The target was the core-binding domain of the tyrosine recombinase XerC from Serratia marcescens: PSLQQPVDAFLRYLKVERQLSPLTQLSYSRQLTALMRLAQEIGVTDWTTLDAARVRMLAARSKRAGLQSASLALRLSSLRSFLDWLV

The starting design was a 91-residue minibinder: QSPFEAKAEKVINLGDKEEQKENKKVADILIKKIKELSKKYADSPESKDKVIEKMYEEAMAALKEERGELSESKDDQVILILKAYLEAAAQ

Predicted structure:
């Protein structure tokens, strides 16, 4: 399992199937890239293993890194949309 | 208050009062710049997507020039406020 491969597939889905704006695509790309880095830091190697505790850890690390409330909400919304698509 | 400014205000008002104060300073810069960019690209022959990409890059550059540092939260504000502009323009 790769964290990157499903992210790449999701971004292509957003571009090709959903035909979302370049701004929306950029936003997802930025958030999911950051989430991959954070997931690796907490030992997650497969998106399907995320549970509520792990998501809280991702949020806590984001806040510790200085993310403000609007950005954190955007990050978690982006993660939710990605996971909904993946499952 | 314009529809753009009204939608941008919703972005500013996220977070606690301390965050809102900083967010307002950043948003004031971005609203002014995005209005300028809207006029700059009004008659552009380029595709809508290409214009949006250019507006994003130029708004990012303007914020960096005004504030120096570019945090992830400031990058996100550029995206969010530009999206507010685009939503307002579509009405």

The site spanned two target helices and a loop. One helix offered a nonpolar patch at Pro22, Leu23 and Leu26, followed by the polar Ser27, Arg30 and Gln31. The loop carried Leu67 and Gln68 into a helical stretch running from Ser69 to Arg75. None of these binders was made or assayed; all structures and outcomes are predictions. Each variant was built from, and compared with, the best design so far, called the incumbent.

## Variant 1: Y56M/S73N/I79Q

In the starting binder, Tyr56 lay against target Leu23 and Leu26, Ile79 met target Leu23 and Ser27, and Ser73 hydrogen-bonded to target Ser71 and the Gln68 backbone. Replacing all three ranked far worse. No reliable binding geometry emerged, but losing an aromatic ring and adding a polar amide may have left the nonpolar patch poorly covered.

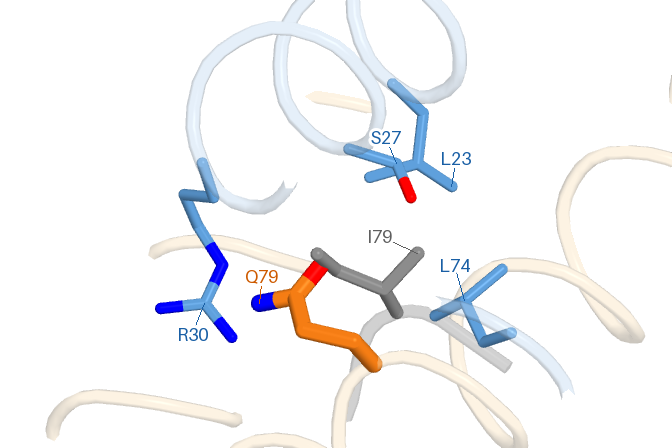
I79Q overlaid on the earlier pose near target Leu23 and Ser27, with the old side chain gray, the new one orange and target residues blue. The close-ups each come from a single predicted structure, whose polar contacts are dashed; only those that persist from model to model count as bonds in the text.

## Variant 2: L14F/A59L

Binder Leu14, in a loop, touched target Ala70, while Ala59 in helix 3 had no lasting target contact. The calculation strongly disfavored this pair. Phe14 reached target Ala73 as well as Ala70, Leu59 stayed off the interface, and binder Glu53 lost target Pro22. The larger Leu59 may have disturbed helix 3, although the contacts alone do not explain so large a decline.

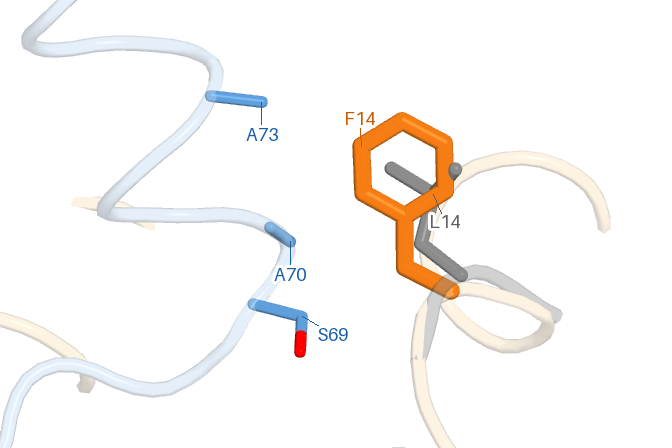
L14F beside target Ser69, Ala70 and Ala73.

## Variant 3: G15L/S73L

Leucines replaced binder Gly15, a loop residue that grazed target Ser69, and Ser73, the helix 4 partner of target Gln68 and Ser71. The variant was expected to be a much weaker binder and could not be placed with confidence. Leucine offers neither serine's hydroxyl nor glycine's backbone freedom, and either loss could have mattered.

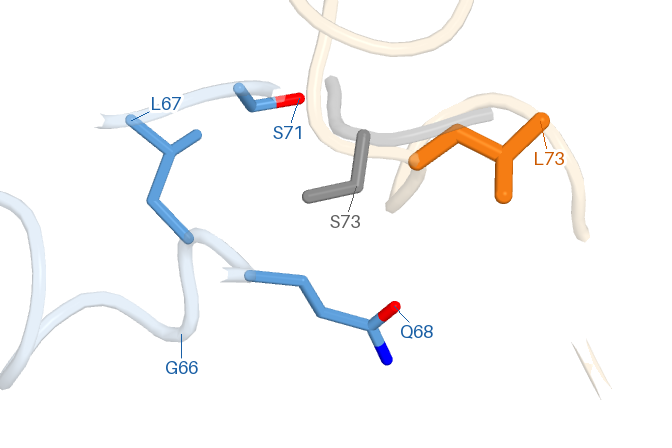
S73L overlaid on the earlier pose near target Gln68 and Ser71.

## Variant 4: E19H/E72S/S73Q

Binder Glu19, in helix 2, hydrogen-bonded to target Ser69. In helix 4, Glu72 touched target Leu67 and formed a salt bridge with Arg75, while binder Ser73 held the target loop. With all three substituted, the design ranked far worse. Its position was uncertain, but removing two carboxylates probably cost it their polar pairings.

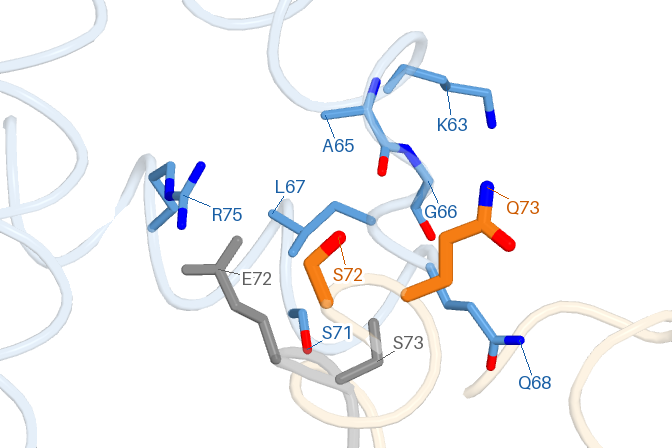
E72S/S73Q overlaid on the earlier pose near target Leu67, Gln68 and Arg75.

## Variant 5: G15N/E72T/D76H

Besides binder Gly15 and Glu72, this variant changed Asp76 in helix 4, which formed a salt bridge with target Arg30, hydrogen-bonded to Gln31 and Ser71, and touched Leu74. Much weaker binding was predicted, with no dependable model of the complex. Threonine and a largely neutral histidine were presumably poor partners for the target's arginines.

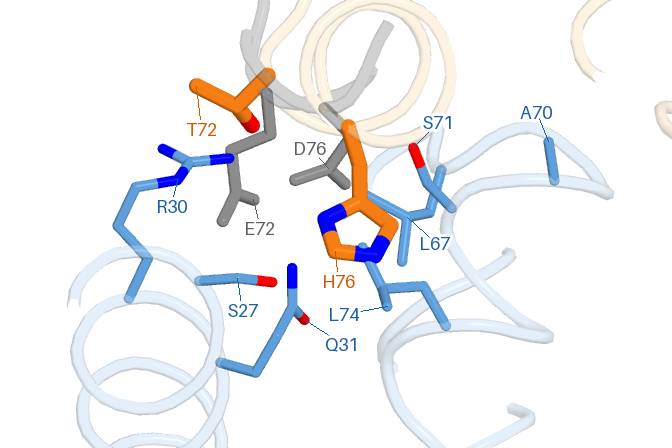
E72T/D76H overlaid on the earlier pose near target Arg30, Gln31 and Ser71.

## Variant 6: G15T/S73Y

Binder Gly15, beside target Ser69, became threonine, and Ser73, bonded to target Gln68 and Ser71, became tyrosine. The combination was heavily disfavored. No trustworthy pose resulted; a branched residue might have strained the binder's loop, or the ring might have crowded the target's.

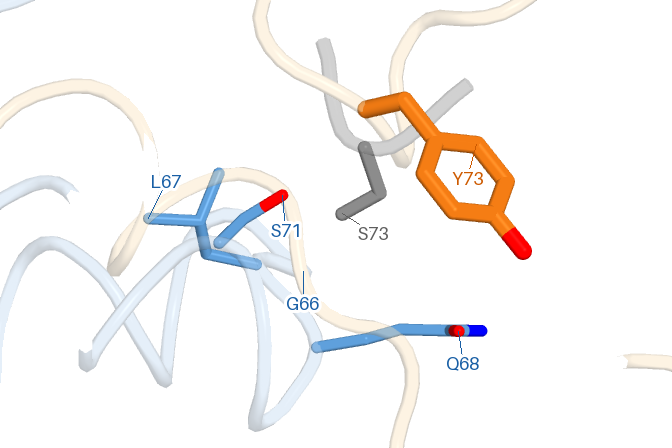
S73Y overlaid on the earlier pose near target Leu67, Gln68 and Ser71.

## Variant 7: L14F/D75E

Binder Leu14 rested on target Ala70, and Asp75 in helix 4 formed a salt bridge with target Arg30. Enlarging both gave a design that ranked far better and became the incumbent. Phe14 spread across target Ser69, Ala70 and Ala73, while Glu75 kept the bridge. A flat ring plausibly suited these small target side chains, and the longer acid may have reached the arginine more easily. Neither substitution was isolated, and L14F had also appeared in the disfavored variant 2.

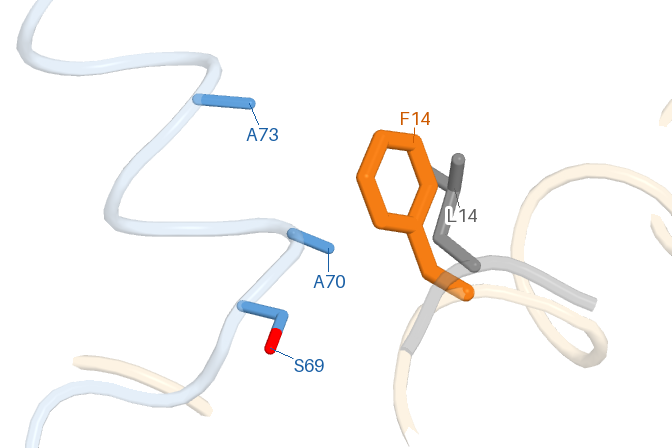
L14F against target Ser69, Ala70 and Ala73.

## Variant 8: E72D/I79M

In the new incumbent, Glu72 engaged target Arg30, Leu67 and Arg75, and Ile79 touched target Leu23, Leu26 and Ser27. Their replacement was expected to give a much weaker binder. Asp72 no longer bridged to target Arg75, suggesting that the same charge on a shorter side chain could not reach. Met79 kept its neighbors, although binder Lys83 lost target Leu23.

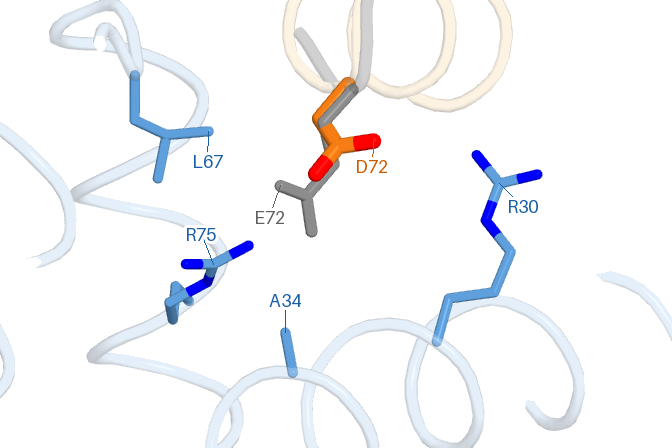
E72D near target Arg30, Leu67 and Arg75.

## Variant 9: F14L/S73D

Binder Phe14, covering target Ser69, Ala70 and Ala73, reverted to leucine, and Ser73, bonded to the target Gln68 backbone, became aspartate. This variant ranked worse. Leu14 retained only target Ala70, and binder Glu19 lost its bond to the target Ser69 backbone. Asp73 kept serine's bond and added one to target Ser71, apparently without offsetting those losses.

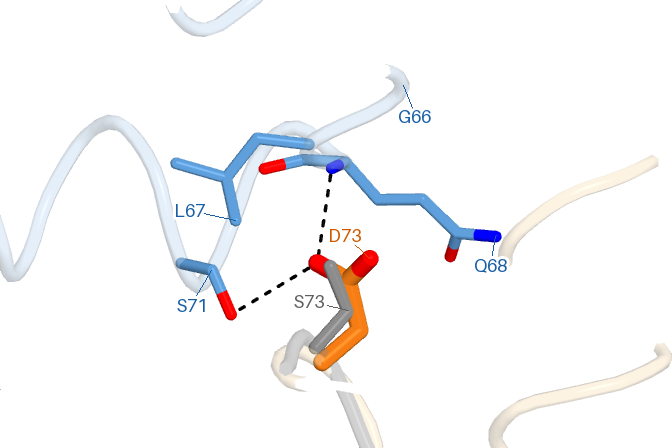
S73D beside target Leu67, Gln68 and Ser71.

## Variant 10: E19Q/E53L

Binder Glu19 hydrogen-bonded to both the backbone and side chain of target Ser69, while Glu53 in helix 3 leaned on target Pro22. The calculation disfavored substituting them. Leu53 kept the proline contact, but Gln19 only brushed target Gln68, and several other contacts shifted. The likely cost was the lost hydrogen bonds, which a carboxylate accepts more readily than an amide.

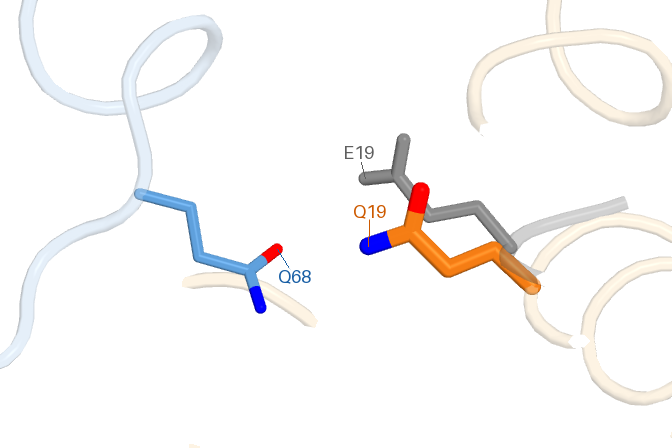
E19Q near target Gln68, with the old binder overlaid on the new pose.

## Variant 11: D76W/I79N

Binder Asp76 linked target Arg30, Gln31 and Ser71, and Ile79 covered the nonpolar patch a helical turn away. The substitutions ranked far worse, leaving no credible pose. Bulk at a polar site and an amide at a nonpolar one probably mismatched both surfaces.

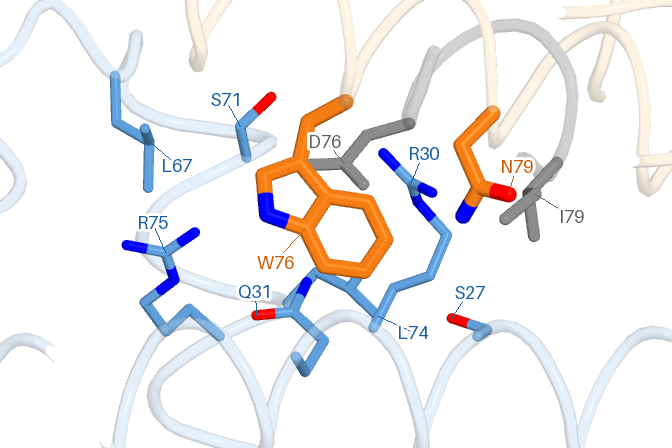
D76W/I79N near target Ser27, Arg30, Gln31 and Ser71.

## Variant 12: E75D/L82F

Binder Glu75 lay along target Arg30 and paired with its charge, while Leu82 in helix 4 touched target Leu23. Shortening one and enlarging the other was strongly disfavored. Asp75 kept the salt bridge without the close packing, and Phe82 still met target Leu23. Binder Glu72 and Lys83 lost contacts with target Arg30 and Leu23, respectively, so helix 4 may have sat less snugly.

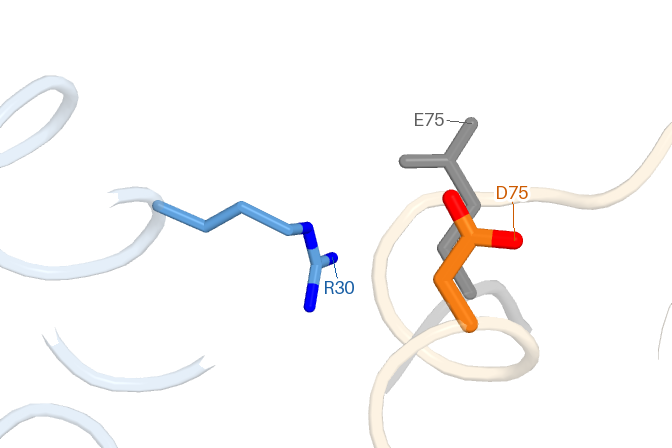
E75D beside target Arg30.

## Variant 13: S73L/D76W/L82I

Along binder helix 4, Ser73 held target Gln68, Asp76 bridged to target Arg30, and Leu82 met target Leu23. The triple variant was expected to be a far weaker binder. Its placement was unresolved, plausibly because large hydrophobic groups had displaced two small hydrogen-bonding ones.

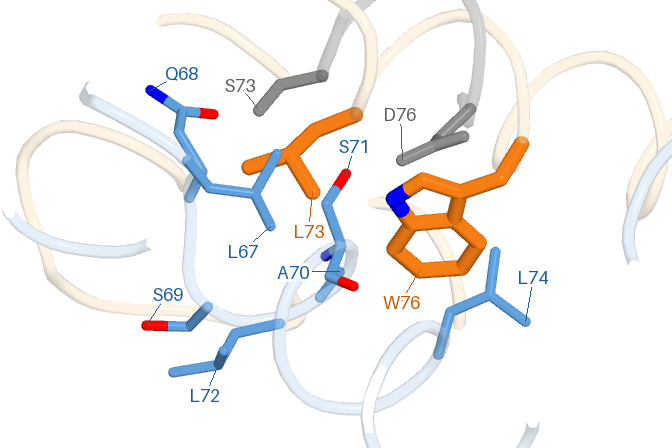
S73L/D76W overlaid on the earlier pose near target Gln68, Ser71 and Leu74.

## Variant 14: S73H/L82F

Rings replaced binder Ser73 and Leu82, the partners of target Gln68 and Leu23. The design ranked far worse. Both rings still touched those residues, but His73 lacked the bond to the target backbone. That loss may have mattered, though Phe82, shared with variant 12, was also suspect.

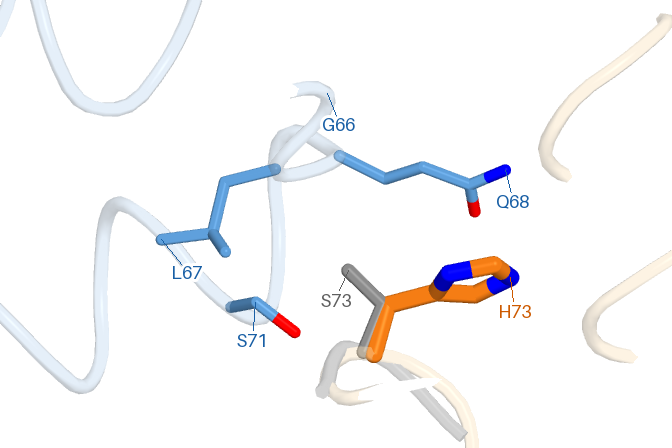
S73H beside target Leu67, Gln68 and Ser71.

## Variant 15: Y56L/E75Y

Binder Tyr56 in helix 3 covered target Leu23 and Leu26, and Glu75 paired with target Arg30. Predicted binding fell sharply when both were changed, and no convincing complex formed. Leucine probably covered less of the patch, while tyrosine could not supply the salt bridge.

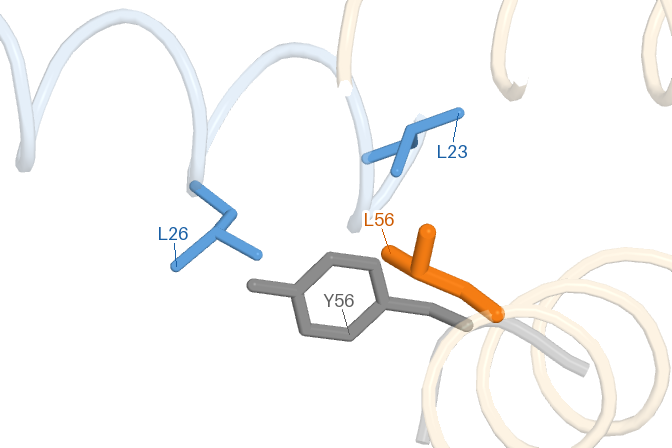
Y56L overlaid on the earlier pose near target Leu23 and Leu26.

## Variant 16: V51I/E53I/E65K

Of binder Val51, Glu53 and Glu65, all in helix 3, only Glu53 consistently touched the target, at Pro22. The variant ranked about the same, and the incumbent stayed. Ile53 preserved that contact, suggesting that it needed no charge; the other new residues remained off the interface.

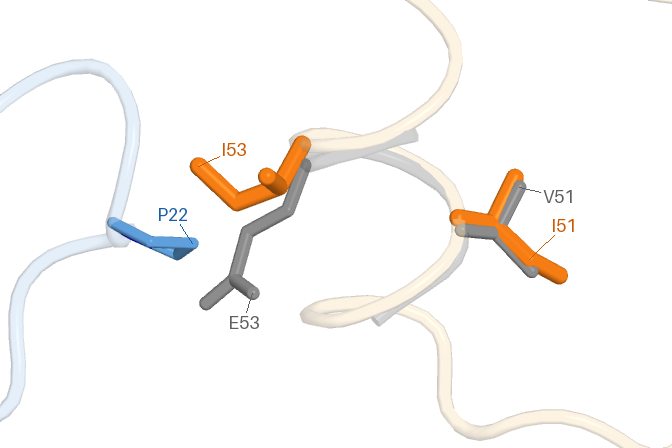
V51I/E53I with target Pro22.

## Variant 17: E53I/R67F/S71T

Binder Glu53, beside target Pro22, again became isoleucine, now with substitutions at binder Arg67 in helix 3 and Ser71 in the following loop, neither in steady contact with the target. The calculation favored this variant, which became the incumbent. Ile53 met the proline, while Phe67 and Thr71 made no lasting target contacts. Binder Glu19 gained packing against target Ser69, but Glu72 and Glu75 gave up some contact with target Arg30. These shifts do not explain the gain; comparison with variant 16 hints at an indirect effect from outside the interface.

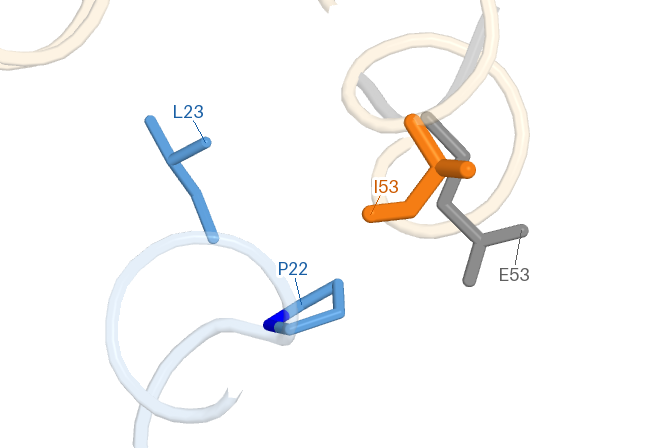
E53I beside target Pro22 and Leu23.

## Variant 18: F14S/L70F/S73D

Binder Phe14 covered target Ser69, Ala70 and Ala73, the binder's loop residue Leu70 lay off the interface, and Ser73 held target Gln68. Substituting them ranked far worse. Ser14 only skimmed the target, Phe70 made no steady contact, and Asp73 again added a bond to target Ser71. Packing lost by binder positions 14, 19 and 83 may have outweighed that bond and other new contacts.

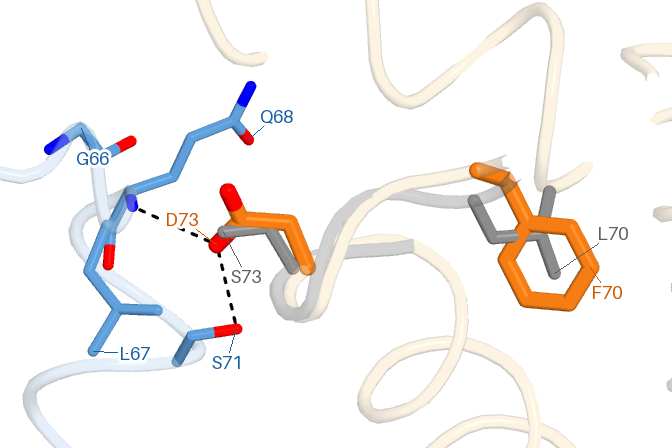
L70F/S73D with target Leu67, Gln68 and Ser71.

## Variant 19: F14D/L80V

Aspartate replaced binder Phe14 over the target's alanines, and valine replaced Leu80 in helix 4, which grazed target Ala70 and Leu74. Predicted binding was essentially unchanged, so the incumbent was kept. Asp14 hydrogen-bonded to the target Ala70 backbone, and Val80 had no steady contact. Binder Glu19 lost target Ser69, while binder Asn23 gained a bond to target Gln68. The new polar contacts may have compensated for the losses.

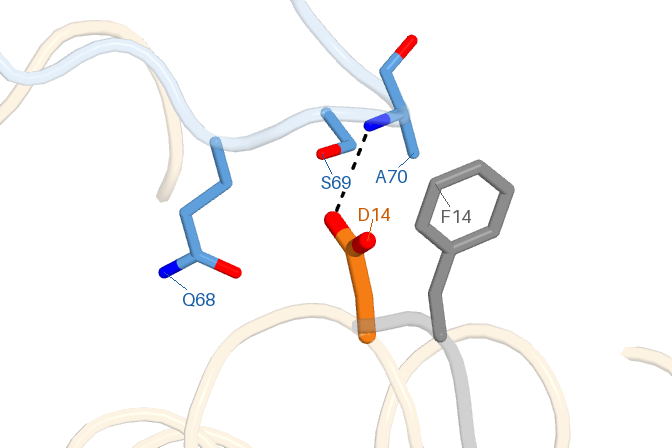
F14D near target Gln68, Ser69 and Ala70, with the old binder overlaid on the new pose.

## The resulting design

The best design was variant 17, which carried L14F/E53I/R67F/S71T/D75E and ranked far better than the start: QSPFEAKAEKVINFGDKEEQKENKKVADILIKKIKELSKKYADSPESKDKVIIKMYEEAMAALKEEFGELTESKEDQVILILKAYLEAAAQ

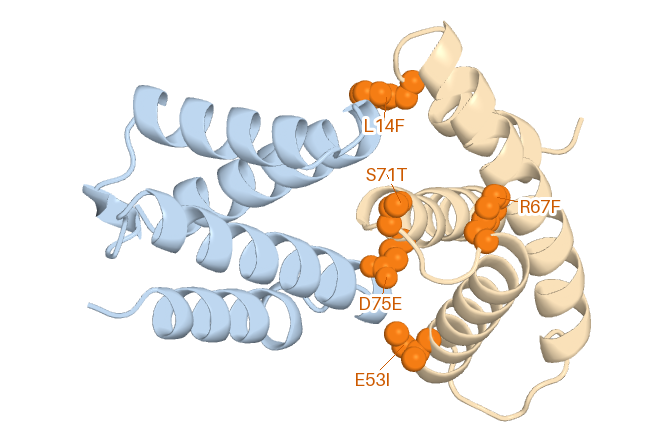
The final complex, with the target pale blue, the binder pale orange and side chains differing from the start as orange spheres.

Because substitutions always came in groups, preferences at single positions remain inferences. The predictions favored an acidic face on binder helix 4: Glu72 reaching target Arg75, Glu75 pairing with target Arg30, and Asp76 linking target Arg30, Gln31 and Ser71. They also favored nonpolar cover for target Leu23 and its neighbors, supplied by binder Ile52, Tyr56, Ile79 and Leu82, with Asp49 and Lys83 also in contact. Binder position 53 accepted glutamate or isoleucine against target Pro22.

Around the target loop, the favored binder had a small hydrogen-bonding Ser73, Glu19 bonded to target Ser69, and Phe14 over target Ala70 and Ala73, although Asp14 with Val80 ranked comparably through different contacts. The predictions argued against designs that shortened or neutralized the helix 4 acids, replaced Ser73 or Tyr56, made position 79 polar, or put phenylalanine at position 82.